# Substitutions in an antibody Fv against a cyanobacterial DNA polymerase beta domain

The surface this antibody Fv covers is mostly helical, a mixture of hydrophobic and charged side chains. It belongs to a DNA polymerase beta domain protein region from Cyanophyceae.

Target: MNLEEKRAIVKITTQKLKEYLQDLYQDNLDRVILFGSQARGDAKFYSDIDVAIVLKNDFDFDAEIEKTSQFVADLCLDYDVLINRLFMSTGYYHTHQSALTRNLQQEGILL

Starting Fv: VH: EVQLLESGGGLVQPGGSLRLSCAASGFTFSSYLMSWVRQAPGKGLEWVSAISSNGGSTYYADSVKGRFTISRDNSKNTLYLQMNSLRAEDTAVYYCAKLQSPNSYWGQGTLVTVSS VL: DIQMTQSPSSLSASVGDRVTITCRASQSNYRFLNWYQQKPGKAPKLLIYADSLLQSGVPSRFSGSGSGTDFTLTISSLQPEDFATYYCQQSGRGGRRTFGQGTKVEIK

Modelled complex:
Amino acid sequence: MNLEEKRAIVKITTQKLKEYLQDLYQDNLDRVILFGSQARGDAKFYSDIDVAIVLKNDFDFDAEIEKTSQFVADLCLDYDVLINRLFMSTGYYHTHQSALTRNLQQEGILL
Amino acid sequence: EVQLLESGGGLVQPGGSLRLSCAASGFTFSSYLMSWVRQAPGKGLEWVSAISSNGGSTYYADSVKGRFTISRDNSKNTLYLQMNSLRAEDTAVYYCAKLQSPNSYWGQGTLVTVSS
Amino acid sequence: DIQMTQSPSSLSASVGDRVTITCRASQSNYRFLNWYQQKPGKAPKLLIYADSLLQSGVPSRFSGSGSGTDFTLTISSLQPEDFATYYCQQSGRGGRRTFGQGTKVEIK
Repeated sequence: MNLEEKRAIVKITTQKLKEYLQDLYQDNLDRVILFGSQARGDAKFYSDIDVAIVLKNDFDFDAEIEKTSQFVADLCLDYDVLINRLFMSTGYYHTHQSALTRNLQQEGILL
Repeated sequence: EVQLLESGGGLVQPGGSLRLSCAASGFTFSSYLMSWVRQAPGKGLEWVSAISSNGGSTYYADSVKGRFTISRDNSKNTLYLQMNSLRAEDTAVYYCAKLQSPNSYWGQGTLVTVSS
Repeated sequence: DIQMTQSPSSLSASVGDRVTITCRASQSNYRFLNWYQQKPGKAPKLLIYADSLLQSGVPSRFSGSGSGTDFTLTISSLQPEDFATYYCQQSGRGGRRTFGQGTKVEIK
């Protein structure tokens, strides 16, 4: 697999992940944002896929990881990718002033 | 060049046993989940079993669970399928496969015939 | 487990014809569907992966479409070398794979 094929895989796997999350979370899903090196366009062949998952309601991080782990593991296994999930609330995304939230808002790609 | 070379097929009576081997080359064998897929003569493809890259997790189709055991030796780049209590319906060509996309690879298969 | 049903089971067509093969999953699992080509005496060859992405070296007359439970492989202009059996395949949990029963394409 070359770098161009890897970028195509990143695009299609993140789109499929979004579709899964939309069904899982329904109206509670605010948005899904690709960030990090994949969003900046400077990802290397082995770079992780960093995905922010913004939920409207309060959540327990361990519970959300557990809900999504089998699907993400299967996707990673099938396409030889690594997907890192970052959960946050809508309120945190809009109001918390950190390097992370600035990067999401400035460089992130809304999926 | 990626190669997957199956061996160990043959004629066996019902209730018998066979062990299939698959020699892998041309890729980092220890990094990937490996699979067995079979095809009965004139029939479609049927997934049989898979094993995780480190061998820690194994998965089986219901039709073979309890009778077949998948294993691997990463130091020898070899995948195995131990087939016990063989039945006539296990007659098939058995393929060794790496089923990741887009870089999926299949062996040429080895024929197992279970007949009196 | 997800069951995959292909239609038709077989077909005959002429060179130049547009051929459409469908694959229906018993339910959606939000996983990707692949298409394989298999010629007699040979191992299967991947044509389409991730629902619609064309494998390297596969002619552009092949295309895949669909989502959810309904998927289609299309050959826009059938060629003599396209005589083969075609299988859809979907991944499941923990490395499980499910194949359709196959569609045999015969050239008139």

Every structure and binding outcome here is computed rather than measured. Binder residues carry HC for heavy chain or LC for light chain, and numbering is sequential along each chain. Each candidate is built from, and compared with, the best design so far, called the reference.

## HC N103M

Judge the HC N103M candidate: does predicted binding drop?

Result: Yes, it drops. The asparagine, in CDR-H3, rests against target M1. Methionine trades a short polar amide for a longer nonpolar chain, but its placement is uncertain, so the contacts cannot explain the loss. The starting design remains the reference.

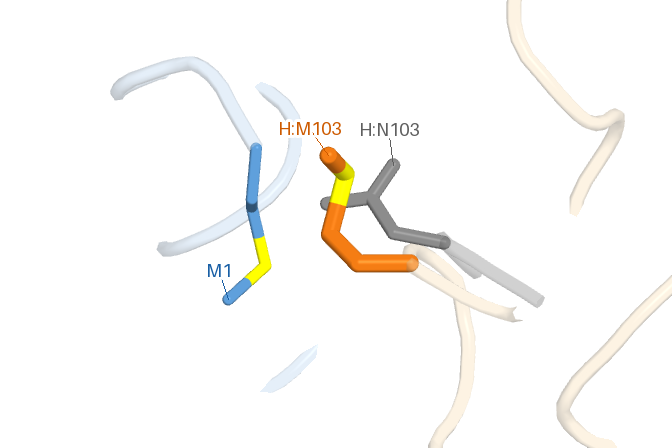
HC N103M beside target M1, with the old side chain gray, the new one orange and target residues blue. Throughout, dashed lines are the polar contacts of just the one model drawn; the text goes by what most predictions agree on, which may be fewer bonds.

## LC F32M

Relative to the reference, would LC F32M be expected to raise or lower binding?

Result: Neither; binding is likely unchanged. This CDR-L1 phenylalanine lies against target I12, T13, K16, L75 and Y79, and methionine reaches the same residues. A flexible hydrophobic chain apparently serves as well as the aromatic ring. The substitution is not kept.

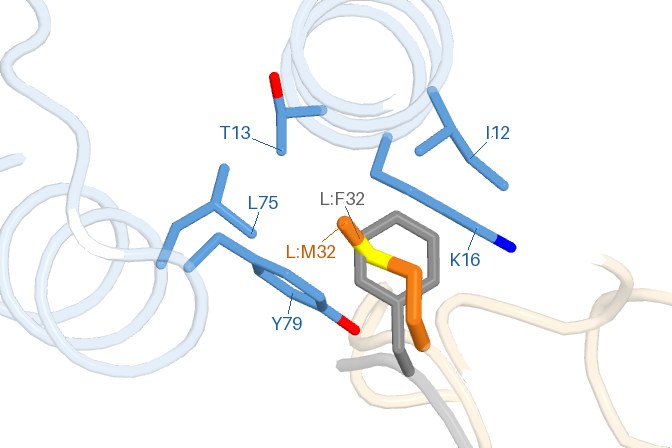
LC F32M with target I12, T13, K16, L75 and Y79.

## HC N103S/LC Y30T/LC R31L

Tighter or looser binding after HC N103S/LC Y30T/LC R31L?

Result: Much looser, by prediction. In the reference, HC N103 touches target M1, LC Y30 hydrogen-bonds to target D23, and LC R31 forms a salt bridge with target D74. Leucine cannot pair charges, and threonine lacks tyrosine's reach. Either could matter, but the new arrangement is unclear and no substitution can be singled out. The reference stands.

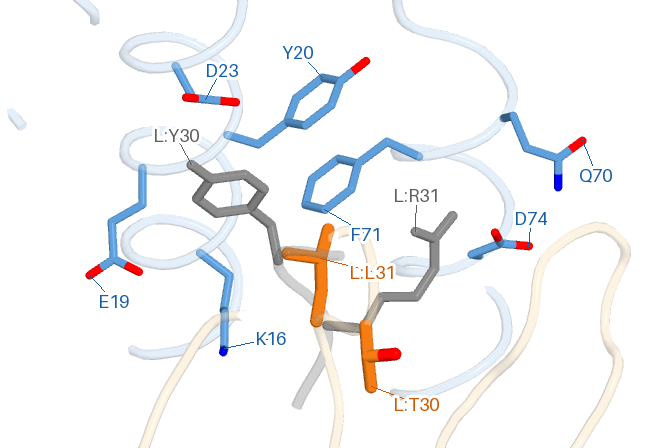
LC Y30T/LC R31L with target E19, Y20, D23, F71 and D74.

## LC L53I

Is the LC L53I candidate a stronger binder?

Result: No, it is predicted to be weaker. The CDR-L2 leucine leans on target I12. Isoleucine is the same size but branches closer to the backbone, so shape may matter here, although there is no reliable model of the new contacts. Leucine stays.

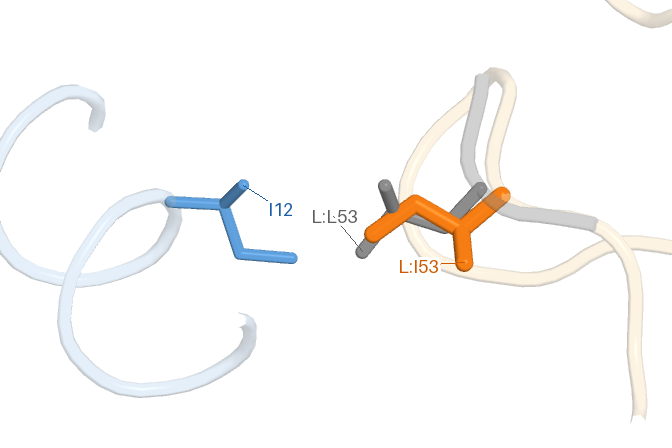
LC L53I beside target I12.

## LC R93H

Consider LC R93H: does predicted binding drop?

Result: Yes, it falls. The CDR-L3 arginine lies against target Q70. Histidine brings a rigid, mostly uncharged ring that may fit awkwardly, but its position is unresolved and the cause remains open. The reference is unchanged.

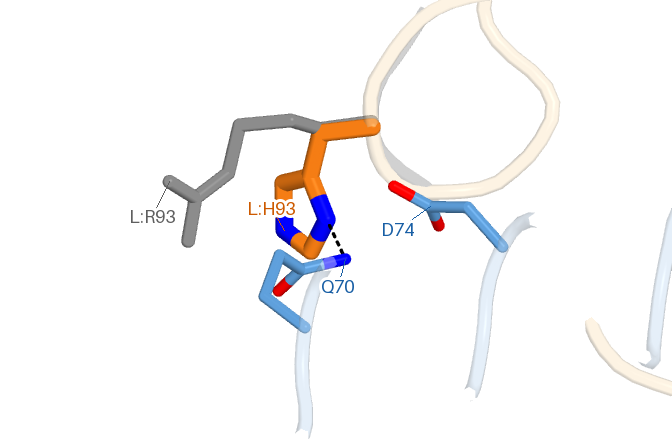
LC R93H with target Q70 and D74.

## HC Y32N/LC Y30R/LC R97N

Should HC Y32N/LC Y30R/LC R97N raise or lower binding relative to the reference?

Result: Lower it sharply, the prediction says. Each original residue engages an aspartate: HC Y32 hydrogen-bonds to target D80, LC Y30 does so to target D23, and LC R97 forms a salt bridge with target D78. The replacements cannot be placed reliably. Disturbing these polar pairings together plausibly explains the loss, and none of the substitutions is kept.

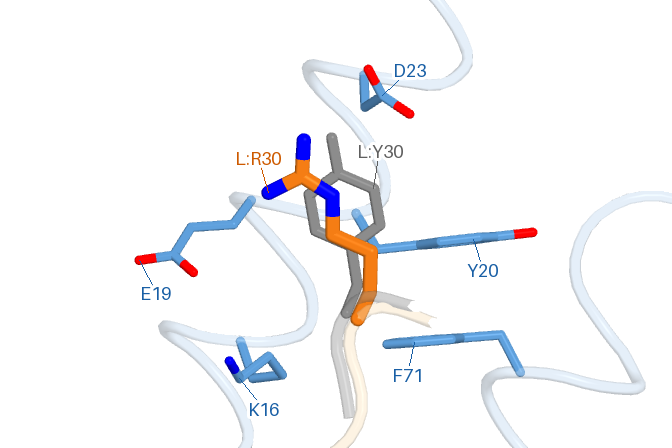
LC Y30R with target K16, E19, Y20, D23 and F71.

## LC F32P

Tighter or looser binding after LC F32P?

Result: Far tighter, as modelled. Where phenylalanine spreads over target I12, T13, K16, L75 and Y79, proline touches target D78 and Y79. The contacts alone do not explain so large a gain. Proline is compact and restrains the backbone, so it may steady CDR-L1 or let the loop sit closer, as neither phenylalanine nor methionine would. This candidate becomes the reference.

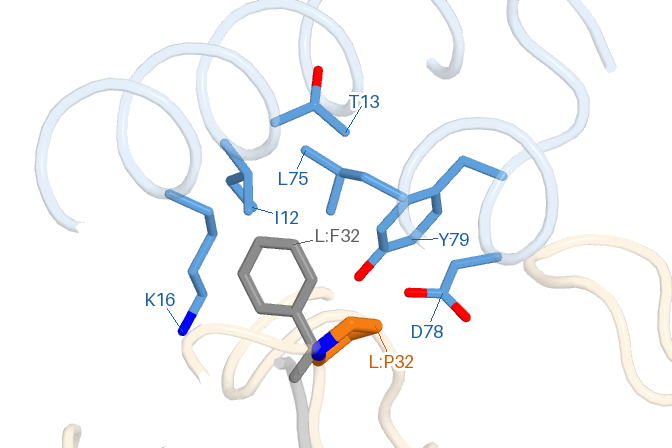
LC F32P with target I12, T13, K16, L75, D78 and Y79.

## LC A50L

Is the LC A50L candidate a stronger binder?

Result: Yes, it is predicted to be stronger. The CDR-L2 alanine touches target I12 and Y79; leucine keeps both and extends to target I9 and T13. Target Y79 also gains a hydrogen bond with LC N34 and contact with LC Y49. The larger side chain probably fills spare room over this largely hydrophobic patch. It joins LC F32P in the reference.

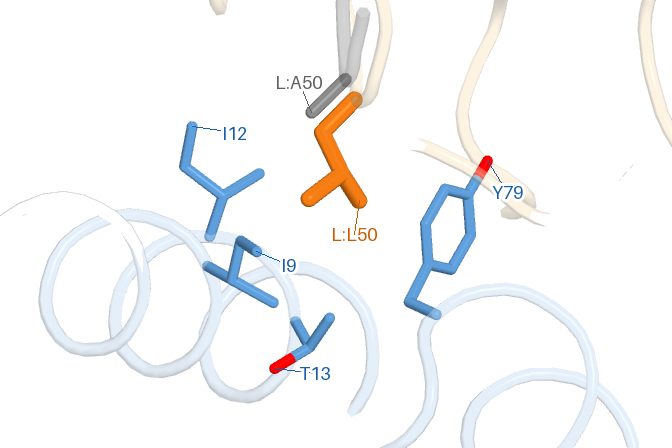
LC A50L with target I9, I12, T13 and Y79.

## LC Y30F/LC Y49T/LC S91Q

Judge LC Y30F/LC Y49T/LC S91Q: does predicted binding drop?

Result: Yes, steeply. Phenylalanine lacks the hydroxyl that LC Y30 can offer target D23. Threonine is much smaller than LC Y49, which covers target I9 and Y79, and glutamine may be too long to reproduce the hydrogen bond between LC S91 and target D78. These remain possibilities, since the new geometry is uncertain. The reference stands.

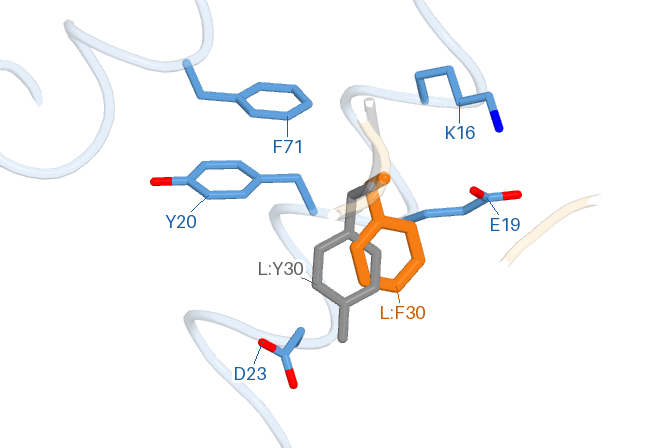
LC Y30F, laid onto the earlier design's pose, with target K16, E19, Y20, D23 and F71.

## HC S101Y/LC D51Y/LC S91T

Would HC S101Y/LC D51Y/LC S91T be expected to raise or lower binding?

Result: Lower it, most likely by a wide margin. In the reference, HC S101 and LC S91 both hydrogen-bond to target D78, while LC D51 forms a salt bridge with target K16. Losing that charge pair or crowding the interface could be costly, but no dependable structure distinguishes the two. The candidate is set aside.

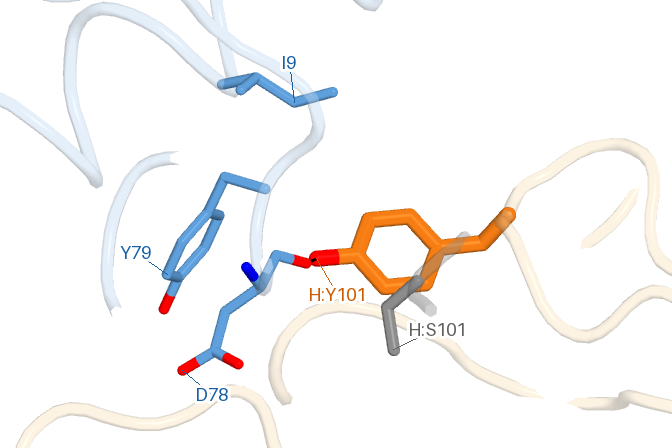
HC S101Y with target I9, D78 and Y79.

## LC R31K

Tighter or looser binding after LC R31K?

Result: Neither, really, in the prediction. Like arginine, lysine lies against target F71 and D74 and forms a salt bridge with the latter. Either long, positively charged side chain seems to suit this spot. Arginine stays.

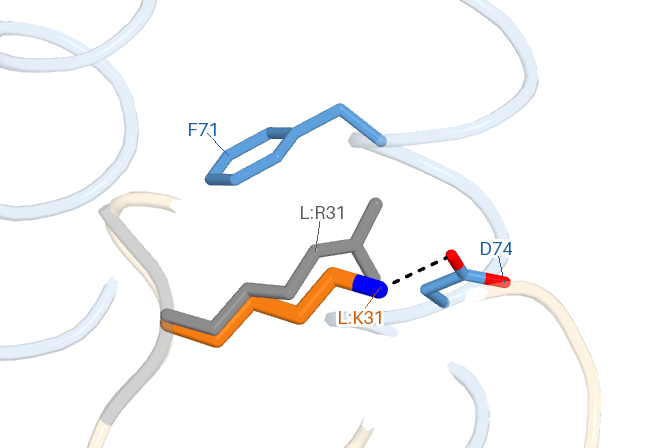
LC R31K with target F71 and D74.

## LC Y30R/LC P32Y/LC L50Y

Does LC Y30R/LC P32Y/LC L50Y make a stronger binder?

Result: No, its predicted binding is far weaker. Arginine replaces a ring that covers target E19, Y20, D23 and F71. Bulky tyrosines replace LC P32, now against target K16, L75 and Y79, and LC L50, on the patch around target I12. Crowding is plausible, though the new contacts are unknown and the effects cannot be separated. None is carried forward.

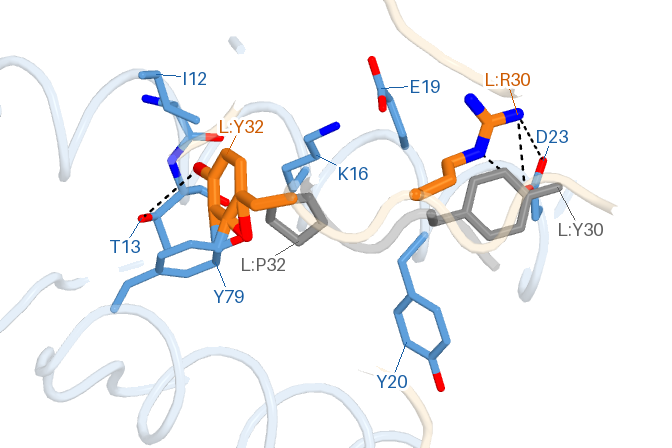
LC Y30R/LC P32Y with target I12, K16, Y20, D23 and Y79.

## LC R93S

Consider LC R93S: does predicted binding drop?

Result: No, it holds steady. Serine touches target Q70, as arginine does. The positive charge therefore looks dispensable, and histidine's earlier loss more likely reflects its shape. The reference is unchanged.

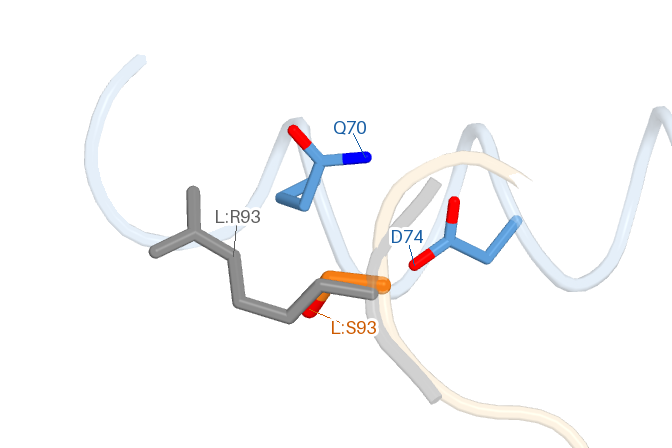
LC R93S with target Q70 and D74.

## LC R31W

Relative to the reference, would LC R31W raise or lower binding?

Result: It is expected to lower it greatly. Tryptophan still lies against target F71 and D74, but the salt bridge is gone, and a new contact between HC P102 and target I9 does not compensate. Lysine's tolerance points to charge as the requirement, although tryptophan's bulk may also hurt. Arginine stays.

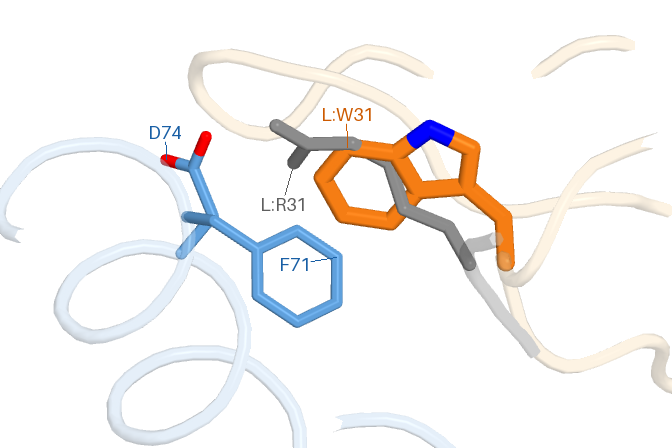
LC R31W with target F71 and D74.

## HC L33D

Tighter or looser binding after HC L33D?

Result: Neither, as computed. The CDR-H1 leucine rests on target L77, which aspartate only grazes. That such different side chains fare alike suggests this contact contributes little. The substitution is not kept.

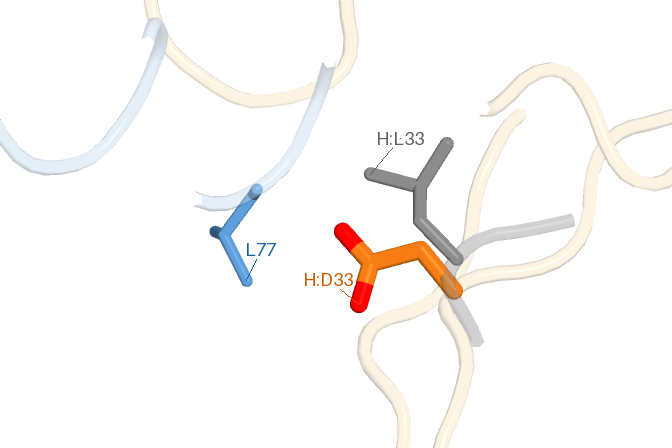
HC L33D beside target L77.

## LC Y49K

Is the LC Y49K candidate a stronger binder?

Result: No, it is predicted to be much weaker. This framework tyrosine covers target I9 and Y79, whereas lysine forms a salt bridge with target E5. HC Q100 also shifts from target D78 to target L77, and LC L50 loses target T13. A new charge pair apparently cannot repay the lost hydrophobic packing. Tyrosine stays.

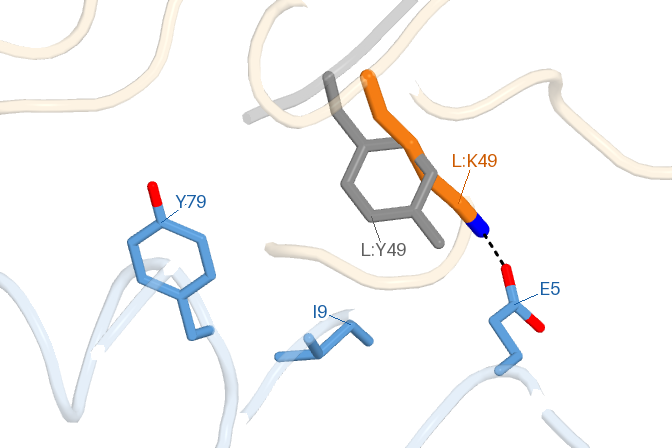
LC Y49K with target E5, I9 and Y79.

## LC L33I/LC R93S/LC R96I

Judge LC L33I/LC R93S/LC R96I: does predicted binding drop?

Result: No, it climbs. LC positions 33 and 96 make no lasting contact with the target before or after. LC R93 rests on target Q70, while its replacement only brushes target Q70 and D74, so the contacts do not explain the gain. Because LC R93S alone is neutral, one or both isoleucines probably contribute, perhaps by shaping the loops. All three substitutions enter the reference.

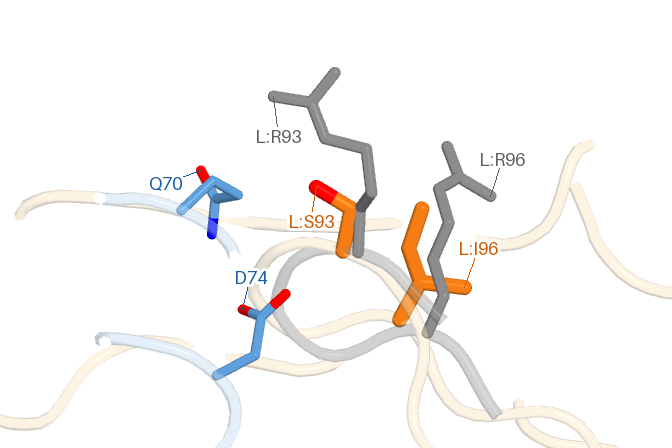
LC R93S/LC R96I with target Q70 and D74.

## HC S101Y

Would HC S101Y alone be expected to raise or lower binding?

Result: Neither; binding likely stays about the same. Tyrosine preserves serine's contact with target Y79 and its backbone-to-backbone hydrogen bond with target D78, which needs no particular side chain. Added packing against target D78 and a hydrogen bond from LC S91 to target Y79 bring no clear benefit. This suggests that the earlier loss with HC S101Y owes more to LC D51Y, LC S91T or the combination. Serine stays.

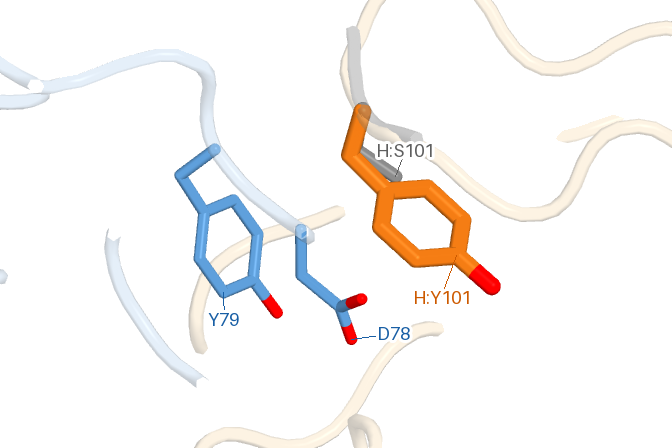
HC S101Y with target D78 and Y79.

## The resulting design

The best design overall carries LC F32P/LC L33I/LC A50L/LC R93S/LC R96I with an unchanged heavy chain. It is predicted to bind far better than the starting Fv, and its interface is modelled with confidence.

Final Fv: VH: EVQLLESGGGLVQPGGSLRLSCAASGFTFSSYLMSWVRQAPGKGLEWVSAISSNGGSTYYADSVKGRFTISRDNSKNTLYLQMNSLRAEDTAVYYCAKLQSPNSYWGQGTLVTVSS VL: DIQMTQSPSSLSASVGDRVTITCRASQSNYRPINWYQQKPGKAPKLLIYLDSLLQSGVPSRFSGSGSGTDFTLTISSLQPEDFATYYCQQSGSGGIRTFGQGTKVEIK

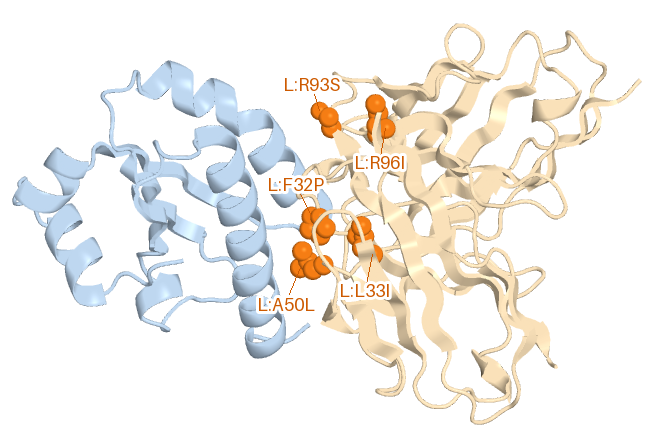
The whole final complex, with the target pale blue, the binder pale orange and side chains that differ from the start as orange spheres.

## What does this target want from a binder?

Around target I9, I12 and Y79, the predictions favor closely fitted hydrophobic side chains: compact proline at LC 32, tyrosine at LC 49, and leucines at LC 50 and LC 53. LC N34 adds a hydrogen bond to target Y79.

Opposite target D74, they favor a positive charge at LC 31, either arginine or lysine. They also support keeping LC Y30 against target D23, LC D51 against target K16, and LC S91 and LC R97 against target D78, although these positions are only changed in combination. HC 101 holds target D78 through its backbone and accepts serine or tyrosine. There is some freedom at HC 33, and serine at LC 93 is favored in company with isoleucines at LC 33 and LC 96.

The predictions argue against tryptophan at LC 31, lysine at LC 49, isoleucine at LC 53, histidine at LC 93, methionine at HC 103, and replacing several polar partners of the target at once.